# An antibody Fv against a CRM domain, swap by swap

The starting design is an antibody Fv that sits across a largely helical patch of a CRM domain-containing protein from Deltaproteobacteria. Its light chain (LC) lies along one helix, while its heavy chain (HC) covers the end of that helix, the loop that follows and a spot on a second helix.

Target sequence: MSIERAHVGLVQRLSPNLTGRQRRQLRGLAHELHAVVTIGHSGVTTGVIGSLHDALAAHELVKVKFLDTCEEDLSEAAALITQRTSSSLVQKIGHVLVIYRPDPDEPKLQLVSPK

Starting design: VH: QVQLQQSDAELVKPGASVKISCKASGYTFLYEPMHWAKQKPEQGLEWIGYIYPGDGETKYNEKFKGKATLTADKSSSTAYMQLNSLTSEDSAVYFCKRFILDHWGQGTTLTVSS VL: DIQMTQSPASLSVSVGETVTITCRASENVEDYLAWYQQKQGKSPQLLVYAADILADGVPSRFSGSGSGTQYSLKINSLQSEDFGSYYCQHSKDVPYTFGGGTRLEIK

A model of the two together, with the target as the first chain:
Amino acid sequence: MSIERAHVGLVQRLSPNLTGRQRRQLRGLAHELHAVVTIGHSGVTTGVIGSLHDALAAHELVKVKFLDTCEEDLSEAAALITQRTSSSLVQKIGHVLVIYRPDPDEPKLQLVSPK
Amino acid sequence: QVQLQQSDAELVKPGASVKISCKASGYTFLYEPMHWAKQKPEQGLEWIGYIYPGDGETKYNEKFKGKATLTADKSSSTAYMQLNSLTSEDSAVYFCKRFILDHWGQGTTLTVSS
Amino acid sequence: DIQMTQSPASLSVSVGETVTITCRASENVEDYLAWYQQKQGKSPQLLVYAADILADGVPSRFSGSGSGTQYSLKINSLQSEDFGSYYCQHSKDVPYTFGGGTRLEIK
């Protein structure tokens, strides 16, 4: 992978800042979703980040569950995950994160206009 | 494009069982719950329950526990609702629908007649 | 169970008027609230979700509002195609109960 393609990929994967209205929209859509990635004792590993990339590419809106055996601070884990996956944090509640990353070419979810 | 195609109308006798199908296409069937609702003629909507096809989890309105059984077939992207011990109170139109989204099946009319 | 009390049960109004339909939840539903339109003989169609997010393709004369236990659907400048039945539904906790419905008739 060339440096130029990697750079373009990172720039293109920077998600827009979500407005409060967009965050509520995505929270509503995610409410009944099940976690597709579970994080346990080993925490946010390179393997977890890879799994999150795959889930975000497939679904754009992803729920992540932290098991009780994971002692990582959820806020720090959220920051790491969103940074490493170029995703936006939609919701952090209990042991669950909801993250969002639209497909750069053909988004599946139509966000409400910023206001 | 999303489609939810339900099975044809049914005319059955009291005491029988029926299995209504809902075939999904145009979206990722395994990653969203499929909901079912009941509507009697000239009346409102009642939520029956959902099934999450990916892991088979079901949730039911307590009113319909024992009456309705929800299942899903991953390979055919089809959800099913079985209704048991039918009475005239079960005569209604039954809908499948995606989560909160804008896609509902066309409805399946069930008539329970002696 | 969370009860949804929807009002009014019916309305007769003229084209061009503004209509407001309300739903009161017996408990806080945290904006997990949707509005549907159902024309006679058809499946319901989503108008609003998450209390105030308009579904794709829904005309801007429709709007949702509210929070907590009190929610409203507003239709500005009513059109002849807007007649039918309207339902709210919460999705906070199972069972996801519907409101009793509002039949909107055009004078």

Numbering runs sequentially along each chain and does not follow an antibody scheme. LC Tyr32, Tyr49, Asp52 and Ile53 line the target helix from Arg21 to His31. In the loop, target Glu32 takes hydrogen bonds from HC His35 and LC Tyr96, and HC Tyr52, Asp55 and Glu57 gather around target His34. HC Phe99 and Ile100 rest on target Leu29, and HC Thr28 and Tyr31 reach target His59.

All structures and effects here come from computational prediction, and none has been confirmed by experiment. Each mutant is compared with the parent sequence, meaning the best design up to that point.

## The heavy chain at target His34 and His59

HC Tyr52Lys is computed to be unfavorable. The tyrosine, in CDR-H2, lies against target Leu33 and His34 and hydrogen-bonds to the His34 backbone, whereas lysine only grazes target Glu32 and Leu33. HC Asp55 and Glu57 also lose their hydrogen bonds to His34, which suggests that a flexible, charged chain cannot organize this cluster as a flat ring does.

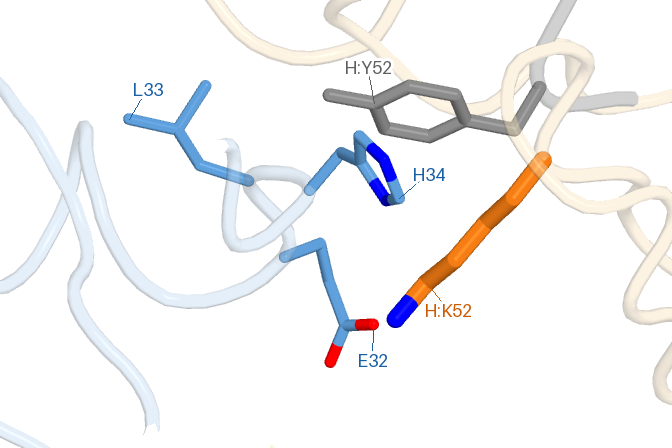
HC Tyr52Lys beside target Glu32, Leu33 and His34, with the old side chain in gray, the new one in orange and target residues in blue. Only one of the repeated predictions is pictured each time, with dashes for its possible hydrogen bonds; the description keeps to bonds found in a majority of the models.

In CDR-H1, HC Tyr31Glu scores below the parent sequence. Tyrosine spans target Val36 and His59. Glutamate stays against His59 and adds a hydrogen bond to it, but gives up Val36, and LC Tyr32 separately loses touch with target Gly28. The new polar bond apparently does not make up for a ring covering the nonpolar valine.

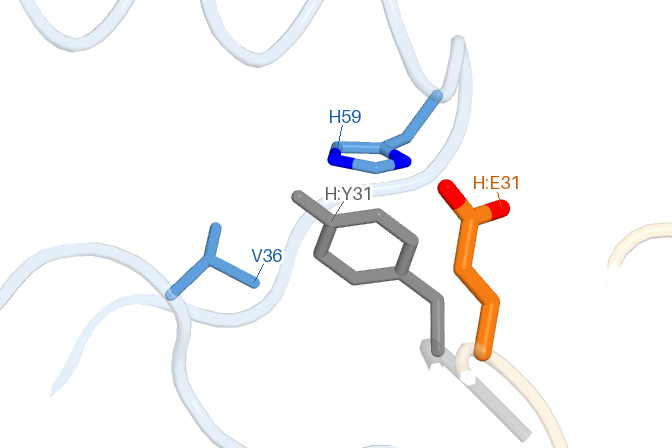
HC Tyr31Glu with target Val36 and His59.

HC Thr28Asn, in the same loop, scores about level with the parent sequence. Threonine rests against target His59 and asparagine hardly reaches it, so this particular contact seems to count for little. The threonine stays.

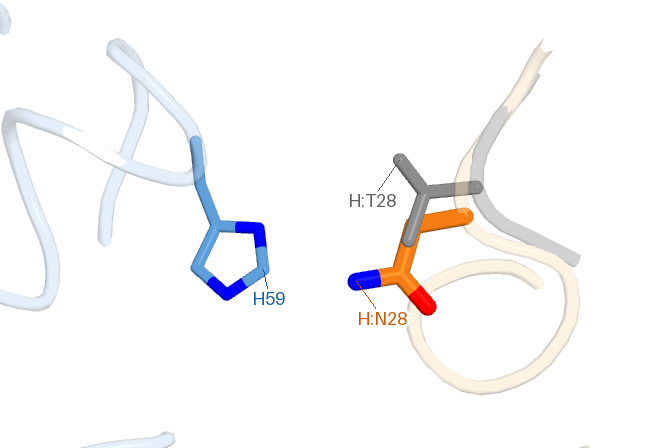
HC Thr28Asn next to target His59.

## Around target Leu29 and the adjoining loop

The framework swap LC Tyr49Val is computed to be unfavorable. Tyrosine hydrogen-bonds to target Gln25 and lies across both Gln25 and Leu29, while valine makes no lasting contact with the target. LC Ile53 picks up target Arg24, but valine is probably too short to replace what the ring and its hydroxyl supply.

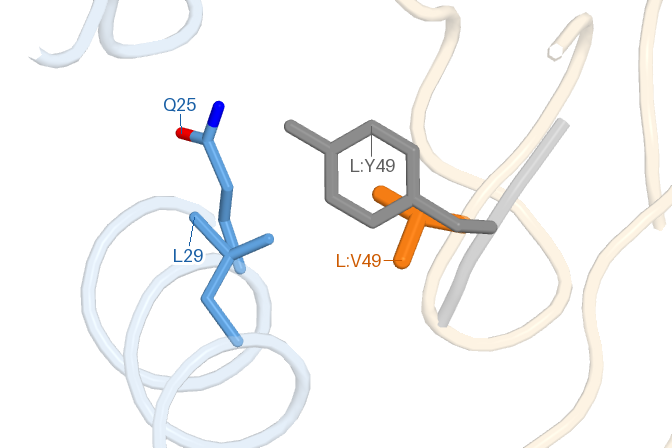
LC Tyr49Val with target Gln25 and Leu29.

HC Phe99Asn, in CDR-H3, comes out roughly neutral. Phenylalanine touches target Leu29 and Glu32, and asparagine keeps only Glu32. Nearby, HC Tyr52 trades target Leu33 and the His34 backbone for contact with target Glu32, including a bond to its backbone. The binder's own HC Glu32 meets target Leu33, and HC Asp55 loses its bond to target His34. These gains and losses may cancel.

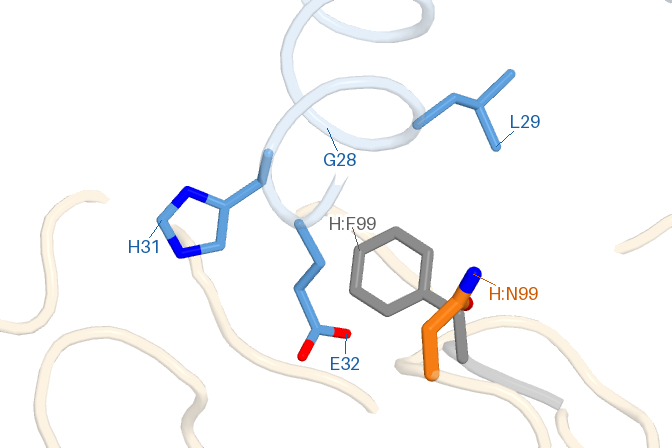
HC Phe99Asn among target Gly28, Leu29, His31 and Glu32.

With HC Tyr52Arg, the mutant scores below the parent sequence. Arginine still leans on target His34 but lacks the tyrosine's Leu33 contact and backbone hydrogen bond. HC Asp55 moves against His34, while HC Glu57 lets go of it entirely. Both lysine and arginine thus cost Glu57 its hold, hinting that a long cation unsettles this acidic corner of the binder.

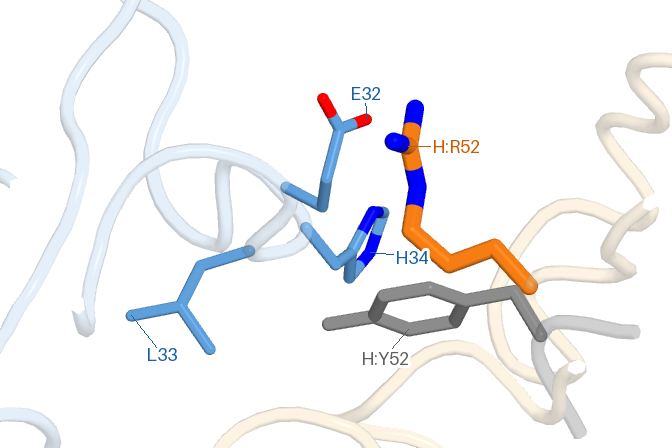
HC Tyr52Arg beside target Glu32, Leu33 and His34.

LC Ser91Thr makes no appreciable difference. This CDR-L3 residue bonds to target His31 through its own backbone, and threonine keeps that bond, which likely explains why the extra methyl group is tolerated.

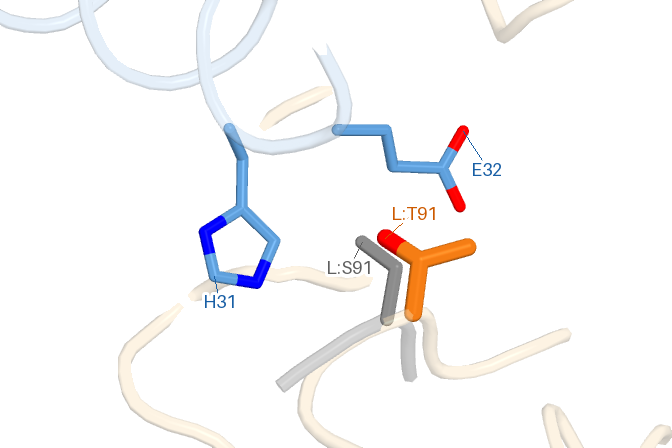
LC Ser91Thr with target His31 and Glu32.

HC Phe99Trp scores on a par with the parent sequence. Like asparagine, tryptophan retains target Glu32 and loses Leu29. Since a small amide and a large ring fare alike, the position appears fairly indifferent to size.

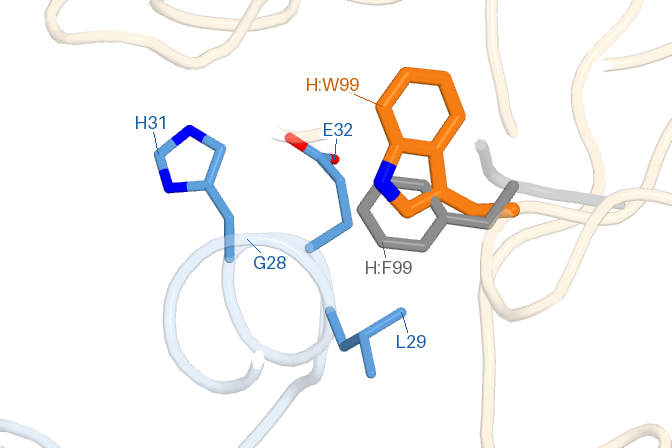
HC Phe99Trp among target Gly28, Leu29, His31 and Glu32.

HC Tyr52Phe is computed to be about neutral. Removing the hydroxyl removes the bond to the target His34 backbone, but the ring still sits on Leu33 and His34. Set beside lysine and arginine, this points to the aromatic ring as the useful part of the tyrosine. The starting design remains the parent sequence.

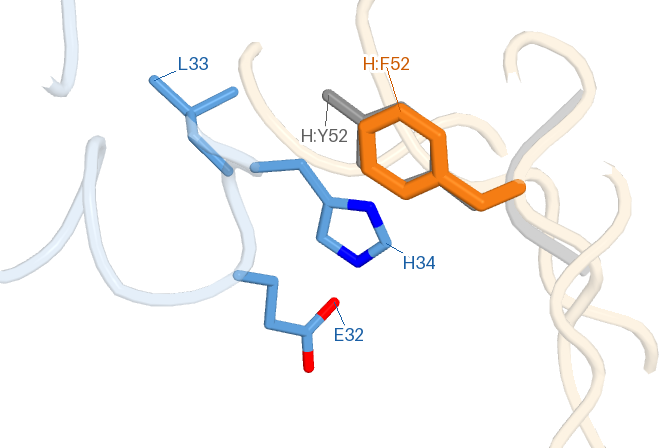
HC Tyr52Phe beside target Glu32, Leu33 and His34.

## CDR-L2 and the target helix

LC Ile53Phe scores above the parent sequence. Isoleucine contacts target Arg21, Gln25 and Val112, and phenylalanine keeps these while extending to Arg24. Arginine and glutamine have carbon stems and flat ends that a ring can lie against, so fuller coverage plausibly explains the gain, even though LC Tyr32 slips off target Gly28. The swap is carried forward.

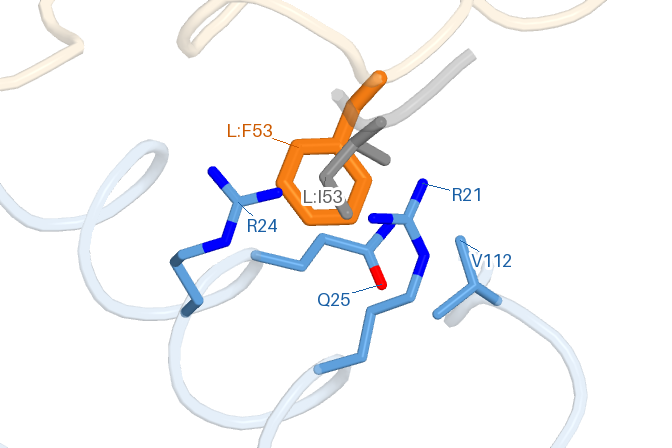
LC Ile53Phe with target Arg21, Arg24, Gln25 and Val112.

## Where the chains meet at target Glu32

On this new parent sequence, HC His35Thr is computed to be unfavorable. The CDR-H1 histidine hydrogen-bonds to target Glu32, whereas threonine has no consistent target contact, presumably because it cannot reach the carboxylate. HC Tyr52 gains a bond to the backbone of that glutamate, which does not rescue the mutant.

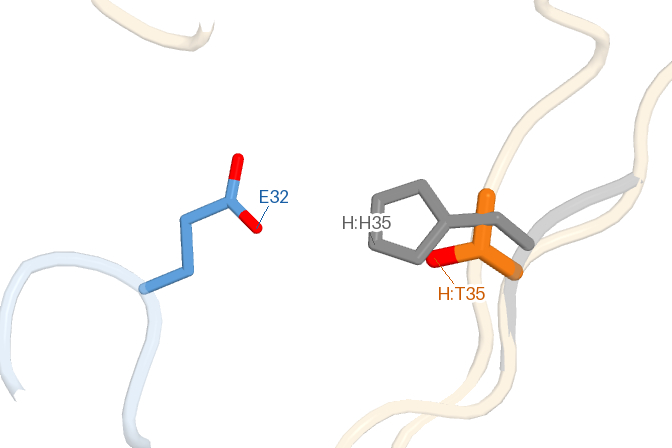
HC His35Thr and target Glu32.

HC Tyr50Gln leaves the score essentially unchanged and is not kept. In CDR-H2, the tyrosine only brushes target His34, and glutamine only brushes target Glu32. HC Tyr52 shifts its hydrogen bond from the backbone of target His34 to that of Glu32 and leaves Leu33, with no evident net cost.

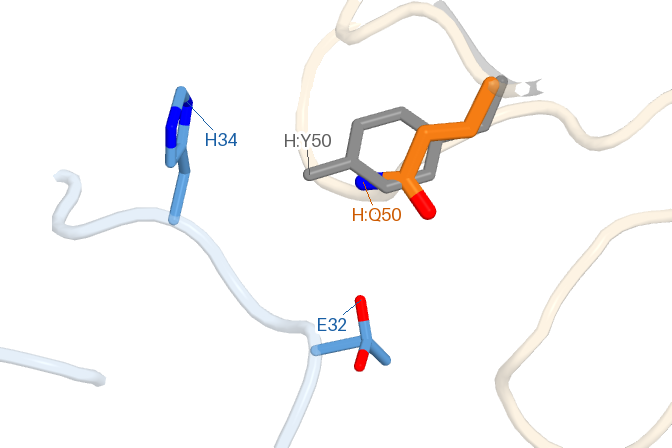
HC Tyr50Gln with target Glu32 and His34.

LC Tyr96Lys, in CDR-L3, is computed to be favorable. In the current parent sequence the tyrosine simply rests against target Glu32, without the hydrogen bond seen at the start. Lysine forms a salt bridge there instead. The likely lesson is that a positive charge helps when it finds an acidic partner on the target, which lysine at HC position 52 only grazes. This mutant becomes the parent sequence.

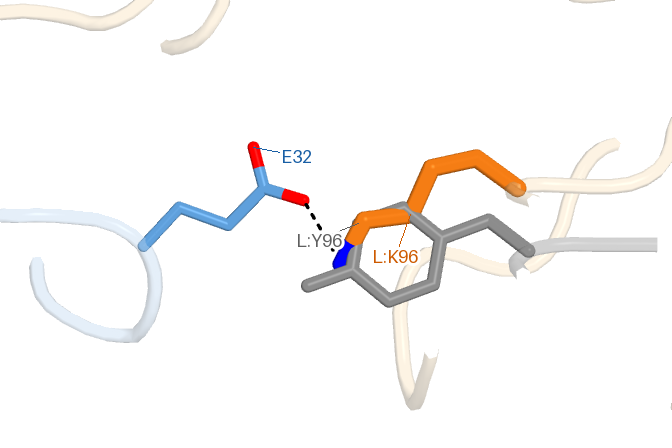
LC Tyr96Lys and target Glu32.

## The edges at target His59 and His31

HC Phe29Ser scores above the parent sequence and is kept. The phenylalanine has no stable target contact, and serine merely skims target His59. The new contacts come from HC Tyr27, which now hydrogen-bonds to His59 and lies against both it and target Lys108. Meanwhile HC Tyr52 loses target Leu33 and its bond to the His34 backbone, and HC Phe99 loses target Glu32. The benefit therefore looks indirect: removing a bulky ring may let CDR-H1 settle with Tyr27 against the target.

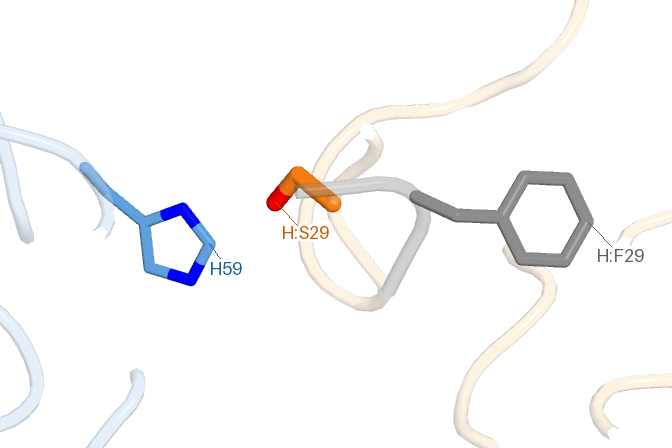
HC Phe29Ser near target His59.

For LC Lys92Gln, the computed effect is negligible, and the lysine stays. In this parent sequence the CDR-L3 lysine makes only glancing contact with target His31, as does glutamine, so its charge seems to have little role at the interface.

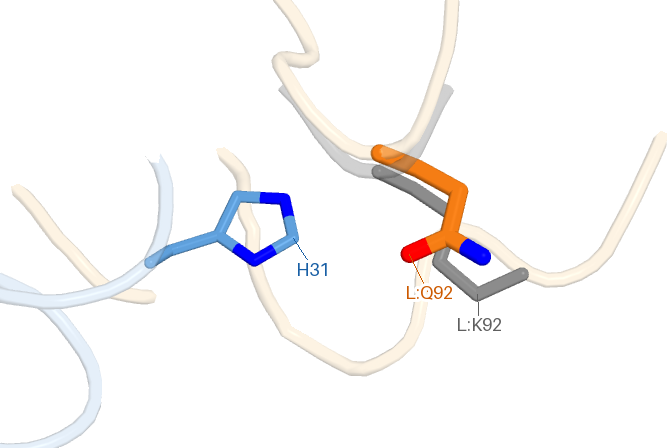
LC Lys92Gln near target His31.

## The whole interface

The best design overall is HC Phe29Ser + LC Ile53Phe + LC Tyr96Lys. It scores far above the starting design, and its interface is predicted with confidence.

Final design: VH: QVQLQQSDAELVKPGASVKISCKASGYTSLYEPMHWAKQKPEQGLEWIGYIYPGDGETKYNEKFKGKATLTADKSSSTAYMQLNSLTSEDSAVYFCKRFILDHWGQGTTLTVSS VL: DIQMTQSPASLSVSVGETVTITCRASENVEDYLAWYQQKQGKSPQLLVYAADFLADGVPSRFSGSGSGTQYSLKINSLQSEDFGSYYCQHSKDVPKTFGGGTRLEIK

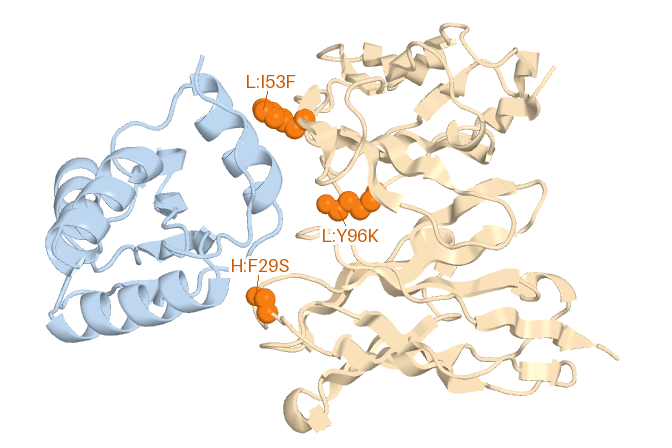
The final complex, with the target in pale blue, the binder in pale orange and the side chains that differ from the start as orange spheres.

Along the target helix, the predictions favor aromatic side chains backed by acidic ones. LC Tyr49 covers target Gln25 and Leu29, and LC Phe53 covers target Arg21, Arg24, Gln25 and Val112. In the final model LC Asp52 forms salt bridges with both arginines and LC Asp31 with Arg24, though no swap tests either aspartate.

At target Glu32, the predictions favor polar partners long enough to reach it: histidine at HC position 35 and lysine at LC position 96. Around target His34, Val36 and His59 they favor rings, with tyrosine or phenylalanine at HC position 52 and tyrosine at HC position 31. A small serine at HC position 29 also helps, apparently by bringing HC Tyr27 into play.

HC positions 28, 50 and 99 and LC positions 91 and 92 accept the swaps tried without clear gain or loss. The changes to avoid, as modelled, are shortening LC Tyr49 or HC His35, replacing HC Tyr31 with an acid, and putting a long, positively charged side chain at HC position 52.